The surface this binder covers on lipid A 3-O-deacylase from Aliiroseovarius is mostly hydrophobic. Phenylalanines and leucines from the target's helices and strands form a broad patch, bordered by a polar cluster of serine, histidine and asparagine. The binder, a 64-residue miniprotein, lays its first helix across both, with support from its second. All structures and binding outcomes here come from computation, and none has been measured.

Target sequence: MDGTLAVVFLLTGLIDMAVNYCDRGCMSAVWSGVRHTVSAGQLVFEADVIGQEAYYRLDAPVSFGPFRPAVGLSVDTHGDLWIGAGAVNEFTTAEGHAYAELSFMPGRWIRGETGPILGYPLEFRSGLEAGIYRENGDRVGVSLDHRSNGGLGRPNPGLETVLMRYSRQLQ

Starting binder: MTEEELEELQERQFDVLEAAAILQAVGDDDDPDPEELEAAREDFREKLRELIEYIEEVERRARQ

This is the structural model for those sequences.
């Protein structure tokens, strides 16, 4: 996976902002509750599944236009650690039962003993998630996340994860 | 911090995020254009520098 998700994040976010948010100020704050997401899935390097990852994300209780700030922390079976911060933008169906969400999160990669060499300690995480809302308001979804250093270092092989996700928003 | 300072901080944070997303898009191409990649790197570094300088400015004001 290349930089496609980063482009999609930007384009869909800016279009969403222009269409739905600029009537009252394009990045006006809207307050909500904090949202927690736990995730687990497969870690893919150079097209091979090389292990498993757990990924936790905390989404701020505020959005600025279409963009909701978030921080994330992942650990995998190779001992790799990633911590990052960025934004997410969610789209829901008119019925409110299904959603898609785009994310982009710069972060720091700390390689474990058996982890892949990614070429630079700054790794940008772009992601696409899709799923459904449960009756209690929780979300269940799957995601495809891509990490790369954007050419800040060499090599830039990238790293992908395919994750199952569960999210709950507090009061 | 004032509401105006909070809004400016948010805009500068978004500028960094935008520059970083562009950098991933350019740098992850199969055959990146070297000039385009360098421009994206420099833009990212400039936005990050501007954010840090603004944070330092806001902190300096708060200590007065």
């Amino acid at each position: 996976m290349d930089g496609t998700l980063a482009v999609v994040f930007l384009l869909t976010g800016l279009i969403d902002m222009a269409v739905n948010y600029c009537d009252r100020g394009c990045m006006s704050a809207v307050w909500s509750g904090v949202r927690h997401t736990v995730s687990a899935g497969q870690l893919v390097f150079e097209a091979d599944v090389i292990g498993q990852e757990a990924y936790y994300r905390l989404d701020a209780p505020v959005s600025f236009g279409p963009f909701r700030p978030a921080v994330g922390l992942s650990v995998d079976t190779h001992g790799d650690l990633w911590i990052g911060a960025g934004a997410v933008n969610e789209f829901t169906t008119a019925e409110g039962h299904a959603y898609a969400e785009l994310s982009f999160m710069p972060g720091r990669w700390i390689r474990g003993e058996t982890g892949p060499i990614l070429g630079y300690p700054l790794e940008f995480r772009s992601g696409l998630e899709a799923g459904i809302y449960r009756e209690n308001g929780d979300r269940v979804g799957v995601s495809l996340d891509h990490r790369s250093n954007g050419g800040l270092g060499r090599p830039n092989p990238g790293l992908e994860t395919v994750l199952m996700r569960y999210s709950r928003q507090l009061q | 911090m004032t509401e105006e300072e909070l809004e400016e901080l948010q805009e500068r944070q978004f500028d960094v995020l935008e520059a970083a997303a562009i950098l991933q898009a350019v740098g992850d191409d199969d055959d990146p254009d070297p000039e385009e990649l360098e421009a994206a790197r420099e833009d990212f570094r400039e936005k990050l520098r501007e954010l840090i300088e603004y944070i330092e400015e806001v902190e300096r004001r708060a200590r007065q």

Each round makes one or more swaps in the working design, the best binder so far, and is judged against it.

What do Phe14→Ile, Ala20→Thr and Ala21→Glu do to the starting design?

Prediction: The modelled interface deteriorates sharply, and no reliable binding position emerges. The binder's two alanines sat against target Phe104, and its Phe14 against target Met27 and Phe67. Larger polar groups probably suit this greasy surface poorly, though the three effects cannot be separated.

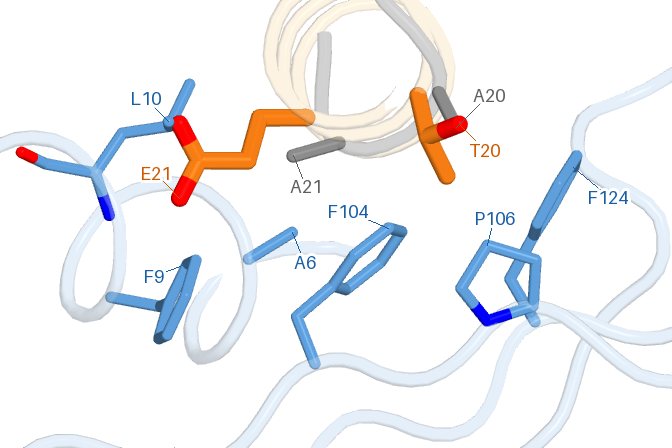
Ala20→Thr and Ala21→Glu overlaid on the earlier pose, with old side chains gray, new ones orange and target residues, including Leu10, Phe104 and Phe124, blue. In every panel, a dashed line is a polar contact in that particular model; some don't hold up in repeat predictions, and the text doesn't count them.

What about Gln24→Ile alone?

Prediction: This swap is expected to reduce affinity greatly, and the binder's placement becomes uncertain. The glutamine, on the first helix, hydrogen-bonded to target Ser126, Ser148 and the Phe124 backbone. Isoleucine's side chain can make none of these bonds, which likely explains the loss.

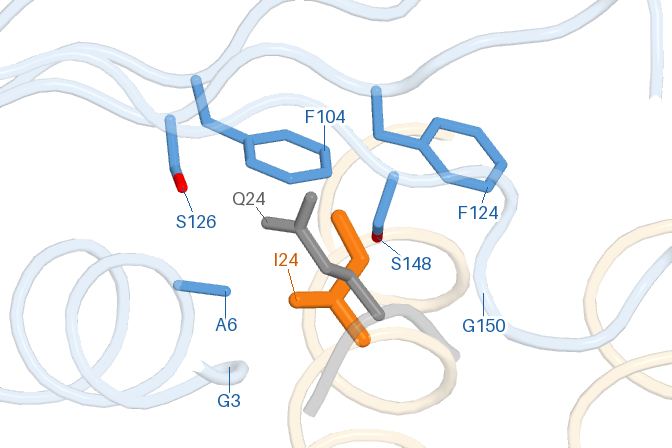
Gln24→Ile overlaid on the earlier pose, near target Phe124, Ser126 and Ser148.

How do Leu17→Ala, Leu23→Met and Phe44→Ser fare?

Prediction: The modelled interaction gets much weaker, with no settled arrangement. Binder Leu17 nestled among target Phe9, Phe104 and Pro106, while binder Phe44 covered target Leu122 and Phe124. Shrinking both plausibly removes too much hydrophobic packing.

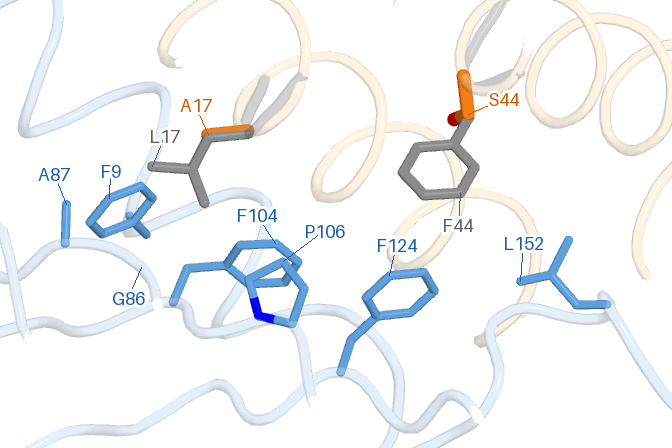
Leu17→Ala and Phe44→Ser overlaid on the earlier pose, near target Phe9, Phe104 and Phe124.

What follows from Gln10→Lys, Ala25→Val and Arg45→Tyr?

Prediction: The modelled interface deteriorates badly. Binder Gln10 lay against target Phe64, binder Ala25 grazed target Gly3 and Val7, and binder Arg45 had no lasting partner. Valine may crowd a tight spot, but without a dependable structure the cause stays open.

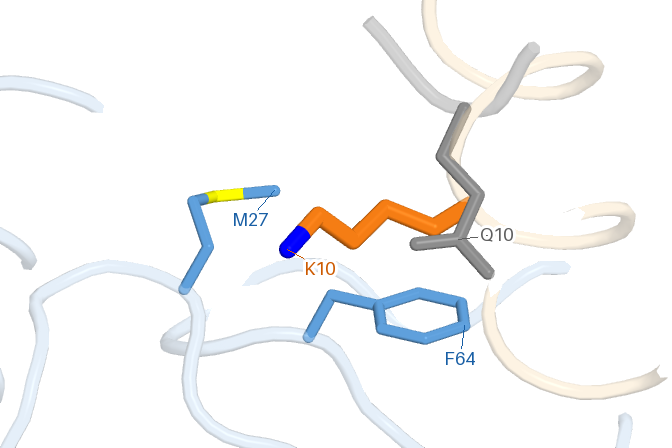
Gln10→Lys with target Met27 and Phe64.

And Gln10→Tyr with Leu23→Met and Asp28→Arg?

Prediction: These are expected to reduce affinity substantially, and the binder finds no clear seat. Its Asp28 hydrogen-bonded to target His146, Ser148 and Asn156. A long, positive arginine is probably a poor substitute for that compact acceptor.

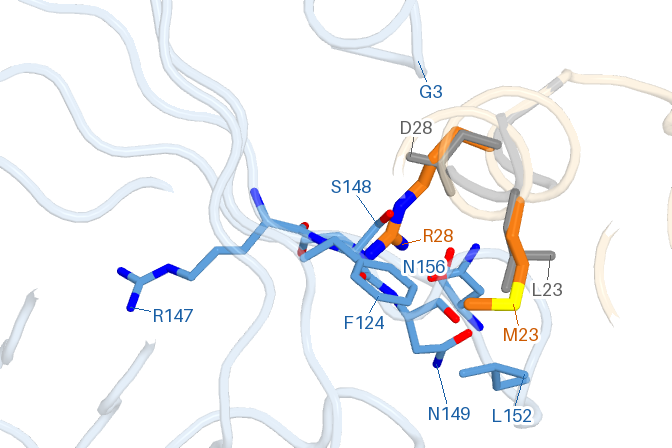
Asp28→Arg and Leu23→Met overlaid on the earlier pose, near target Ser148, Leu152 and Asn156.

What does Gln10→Arg do by itself?

Prediction: The modelled interface improves, and Arg10 enters the working design. Like glutamine, it rests on target Phe64, while binder Leu17 loses touch with target Gly86 and Ala87. Arginine's flat, charged tip may favor the aromatic ring, although the contacts alone do not explain the gain.

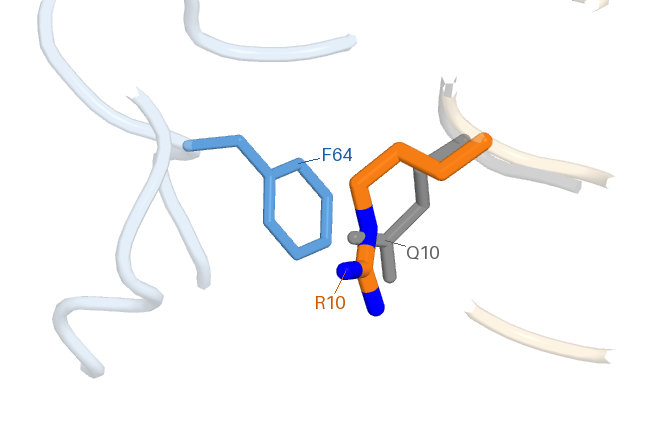
Gln10→Arg with target Phe64.

What happens with Glu18→Met, Ala20→Met and Arg41→Leu?

Prediction: The modelled interaction becomes far weaker and its geometry doubtful. Binder Arg41, on the second helix, touched target Leu152 and hydrogen-bonded to the target's Gly151 backbone, a bond leucine cannot supply. Methionine may also overfill the space binder Ala20 occupied beside target Phe104 and Phe124.

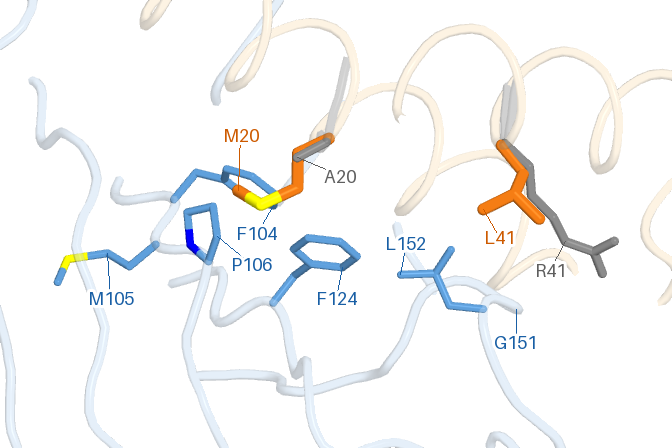
Ala20→Met and Arg41→Leu overlaid on the earlier pose, near target Phe104, Phe124 and Leu152.

How does the design respond to Leu23→Met, Ala25→Ile and Arg41→Ala?

Prediction: Its modelled interface deteriorates severely, leaving no trustworthy fit. Binder Leu23 and Arg41 both leaned on target Leu152, so reshaping one and truncating the other may release that loop. Isoleucine could also be too bulky at binder position 25.

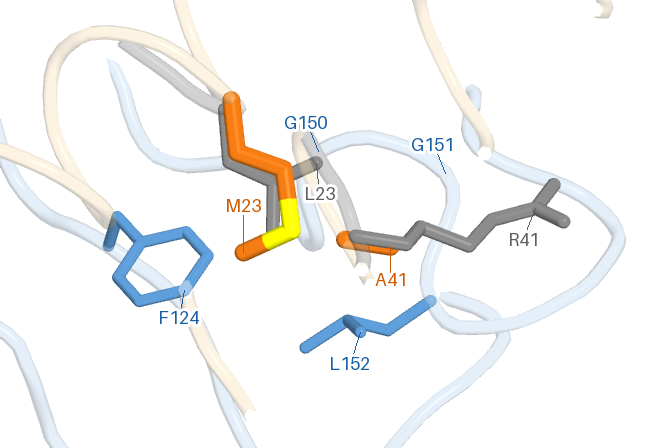
Leu23→Met and Arg41→Ala overlaid on the earlier pose, near target Phe124, Gly151 and Leu152.

What comes of Leu6→Ala, Arg12→Tyr and Phe14→Val?

Prediction: The combination is expected to reduce affinity markedly, and the complex is poorly defined. Of the three binder residues, only Phe14 had steady partners: target Leu14, Met27 and Phe67. Valine's shorter reach is therefore the likeliest cause.

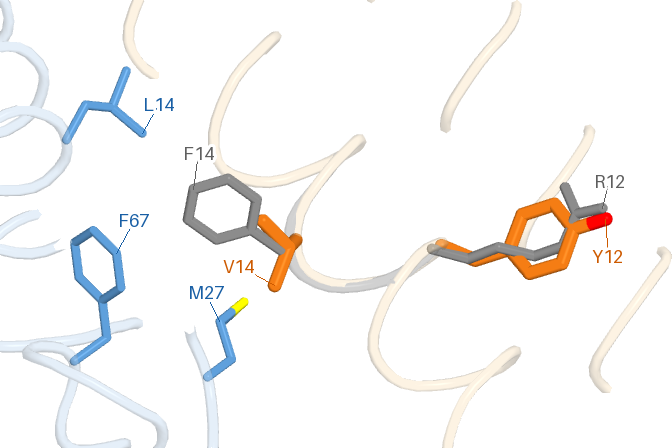
Phe14→Val and Arg12→Tyr overlaid on the earlier pose, with target Leu14, Met27 and Phe67.

What if the only swap is Phe44→Tyr?

Prediction: The modelled interaction gets much weaker, and the binder cannot be placed reliably. The phenylalanine reached from the second helix to target Leu122 and Phe124. Tyrosine adds just a hydroxyl, which may be awkward to accommodate there in this version of the binder.

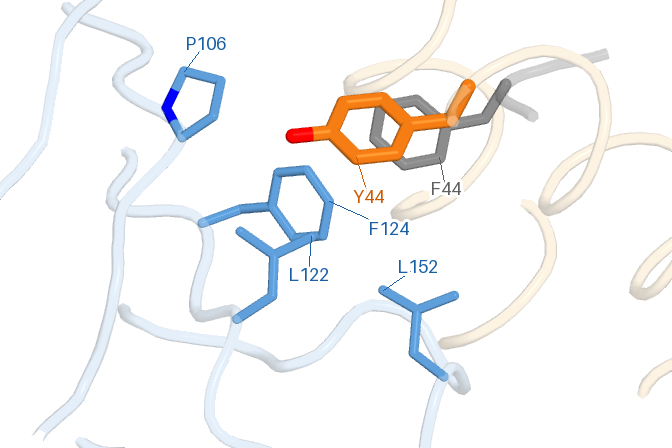
Phe44→Tyr with target Pro106, Leu122, Phe124 and Leu152.

Where do Glu18→Leu, Ala21→Thr and Leu37→Arg lead?

Prediction: The modelled interface deteriorates steeply, with no convincing placement. Binder Glu18 met target Leu10, binder Ala21 faced target Phe104, and binder Leu37 only brushed target Gly150. Branched, polar threonine may fit badly where alanine sat, but this round does not isolate it.

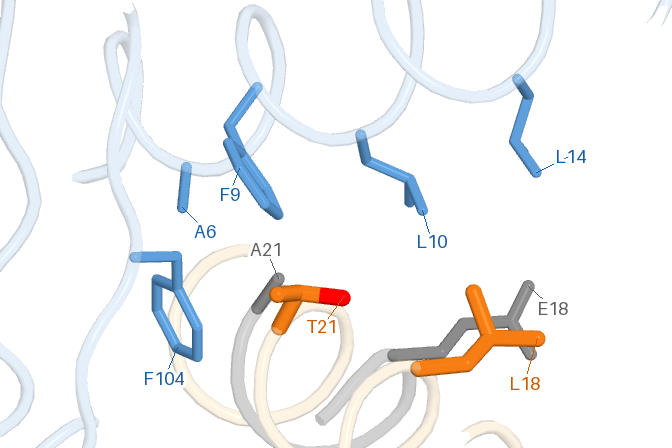
Ala21→Thr and Glu18→Leu with target Ala6, Leu10 and Phe104.

What is the effect of Leu6→Phe, Glu18→Phe and Phe44→Tyr?

Prediction: Together they are expected to enhance affinity, and all three join the working design. Binder Phe6 reaches target Phe64, where leucine made no steady contact. Binder Phe18 keeps target Leu10 and adds Phe67, while binder Phe14 trades target Leu14 for Phe64.

Binder Tyr44, so damaging alone, still lies on target Leu122 and Phe124. The added aromatic packing may offset its cost or change how it fits, so the tyrosine cannot be assumed to help.

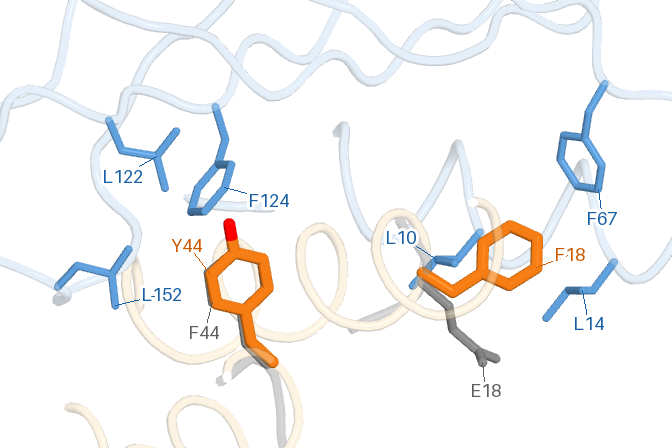
Phe44→Tyr and Glu18→Phe with target Leu10, Phe67, Leu122 and Phe124.

How about Phe14→Leu, Leu23→Ile and Gln24→Gly?

Prediction: The modelled interaction weakens greatly and loses its defined geometry. Glycine removes the side chain that bonded to target Ser126 and Ser148, and may loosen the helix. The binder also gives up a ring that spanned target Met27, Phe64 and Phe67.

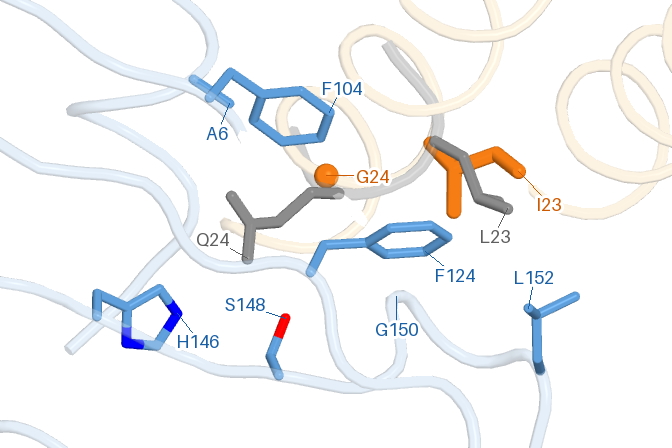
Gln24→Gly and Leu23→Ile overlaid on the earlier pose, near target Phe124, Ser148 and Leu152.

What do Phe6→Leu, Leu17→Ile and Arg41→Tyr bring?

Prediction: They are expected to reduce affinity sharply, with no clear binding mode. The binder loses a ring against target Phe64 and the arginine that bonded to the target's Gly151 backbone. Isoleucine, branching nearer the backbone than leucine, may also sit poorly by target Phe9 and Phe104.

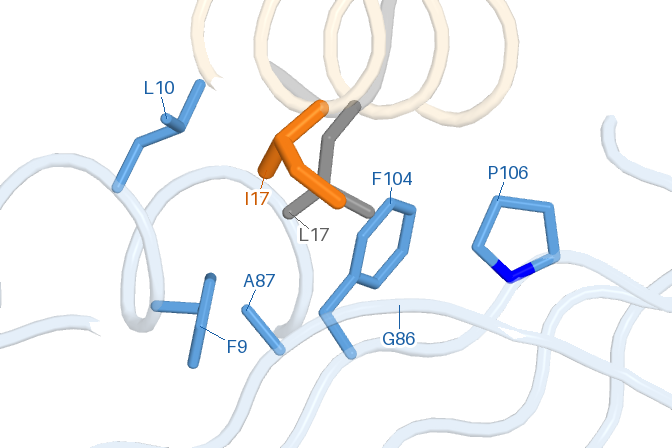
Leu17→Ile with target Phe9, Phe104 and Pro106.

What results from Ala25→Gly, Arg45→Phe and Leu48→Asp?

Prediction: The modelled interaction gets stronger, and the working design takes all three. Binder Phe45 settles on target Leu152, whereas arginine had no regular partner. Binder Gly25 still only skims the target, but binder Ala21 now meets target Ala6. Binder position 48 makes no steady contact before or after. The new ring and perhaps a closer helix approach could each contribute.

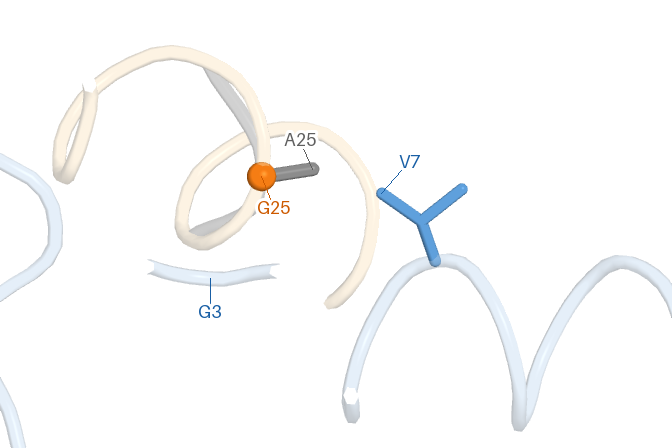
Ala25→Gly with target Gly3 and Val7.

How do Ala20→Leu, Gln24→Thr and Asp28→Glu compare?

Prediction: The modelled interface deteriorates heavily. Binder Leu20 gains target Pro106, but binder Thr24 makes none of glutamine's hydrogen bonds. Binder Glu28 keeps the bonds to target His146 and Ser148 while losing Asn156. Some packing on target Phe9, Leu122 and Phe124 also disappears, suggesting a shifted fit.

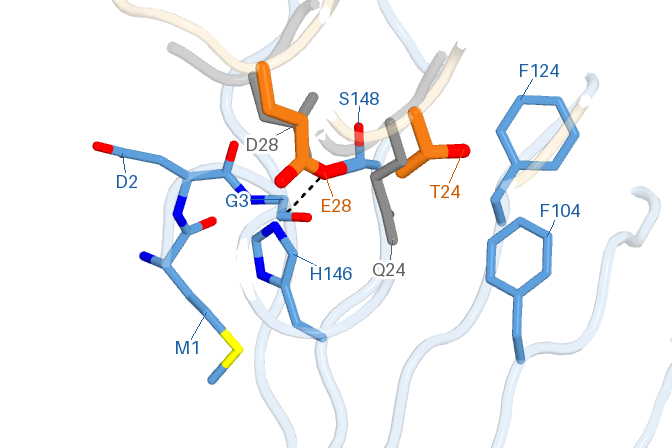
Gln24→Thr and Asp28→Glu with target Phe104, His146 and Ser148.

What changes with Gln24→Trp, Asp28→Leu and Arg41→Trp?

Prediction: The modelled interaction becomes much weaker, and no dependable complex forms. Binder Gln24 and Asp28 supplied the hydrogen bonds to the target's polar cluster. Bulky hydrophobic replacements probably cover those polar groups without satisfying them.

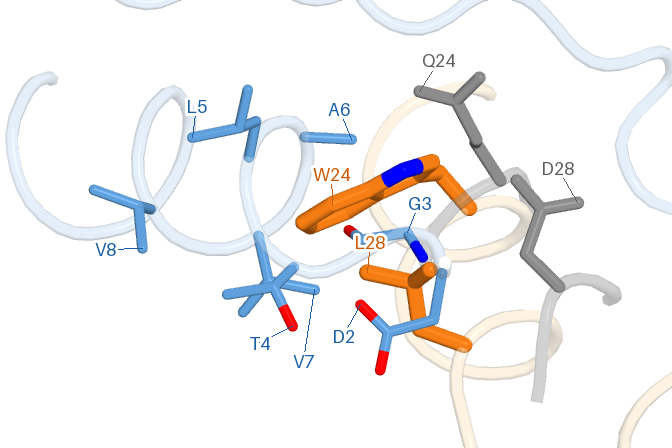
Gln24→Trp and Asp28→Leu overlaid on the earlier pose, near target Asp2, Gly3 and Ala6.

And if the swaps are Leu17→Asn, Ala20→Leu and Leu23→Phe?

Prediction: This set is expected to reduce affinity greatly, leaving the binder's position unresolved. Asparagine puts a polar amide where leucine met target Phe9, Phe104 and Pro106. The two enlarged side chains may also compete for room around target Phe124.

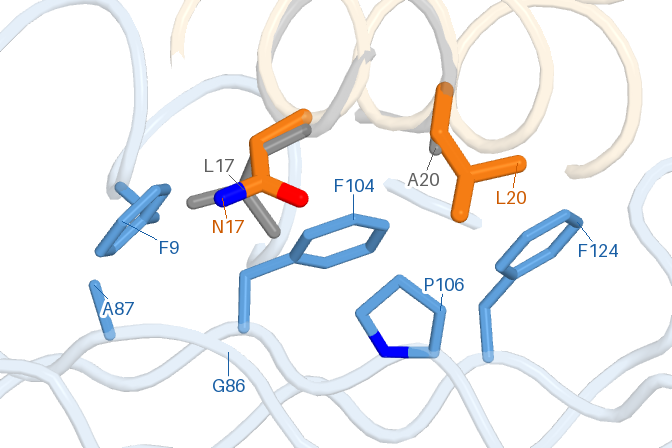
Leu17→Asn and Ala20→Leu overlaid on the earlier pose, near target Phe9, Phe104 and Pro106.

What about Arg10→Thr, Gln24→Met and Gly27→His?

Prediction: The modelled interface deteriorates by a wide margin. Binder His27 adds hydrogen bonds to target Asp2, Asn156 and the Gly150 backbone. However, binder Met24 packs without glutamine's bonds, and binder Thr10 loses the bond arginine had come to make with the target's Met27 backbone. The new bonds apparently do not compensate.

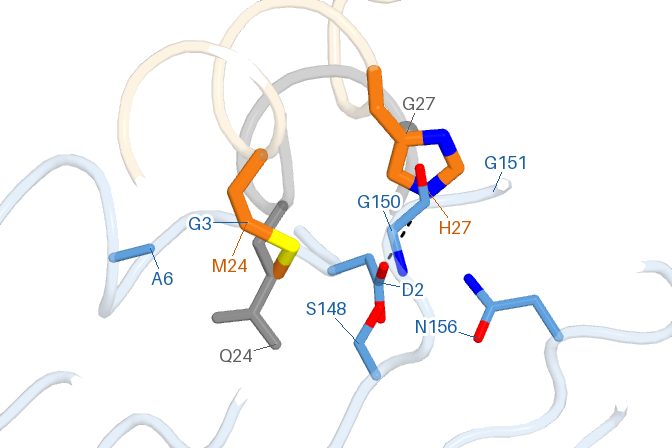
Gln24→Met and Gly27→His with target Asp2, Ser148, Gly150 and Asn156.

The best design overall carries Leu6→Phe, Gln10→Arg, Glu18→Phe, Ala25→Gly, Phe44→Tyr, Arg45→Phe and Leu48→Asp. Its modelled interface is well defined and greatly improved over the start.

Final binder: MTEEEFEELRERQFDVLFAAAILQGVGDDDDPDPEELEAAREDYFEKDRELIEYIEEVERRARQ

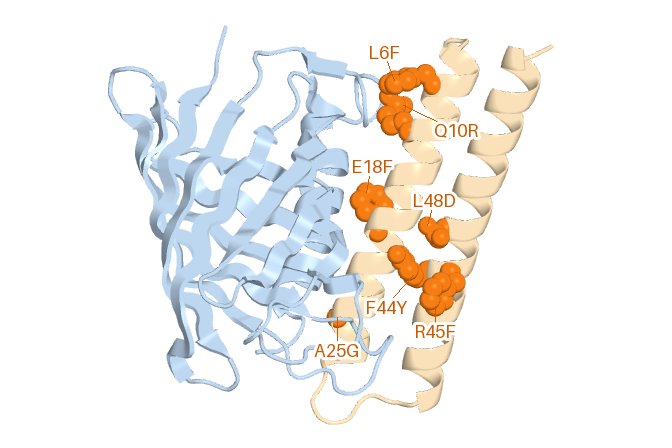
The whole final complex, with the target pale blue, the binder pale orange and side chains that differ from the start as orange spheres.

What does this target want from a binder?

The predictions favor a helix with hydrophobic packing along its face and precise hydrogen bonding at one end. Binder Gln24 has the clearest support: its amide engages target Ser126, Ser148 and the Phe124 backbone, and every variant replacing it fares far worse. Binder Asp28 extends that network to target His146 and Asn156, although it is never changed alone.

Along the hydrophobic patch, the favored binder places Phe6, Arg10, Phe14 and Phe18 around target Phe64 and Phe67. It keeps leucines at its positions 17 and 23, and small residues at 20, 21 and 25. Its second helix brings Arg41 and Phe45 to target Leu152, and an aromatic ring at position 44 to target Leu122 and Phe124.

The predictions argue against shrinking the large hydrophobic side chains, adding bulk or polarity at the small positions, and trading the polar anchors for packing. Most of this evidence comes from grouped swaps, and context matters: binder Tyr44 is disfavored alone yet tolerated alongside Phe6 and Phe18.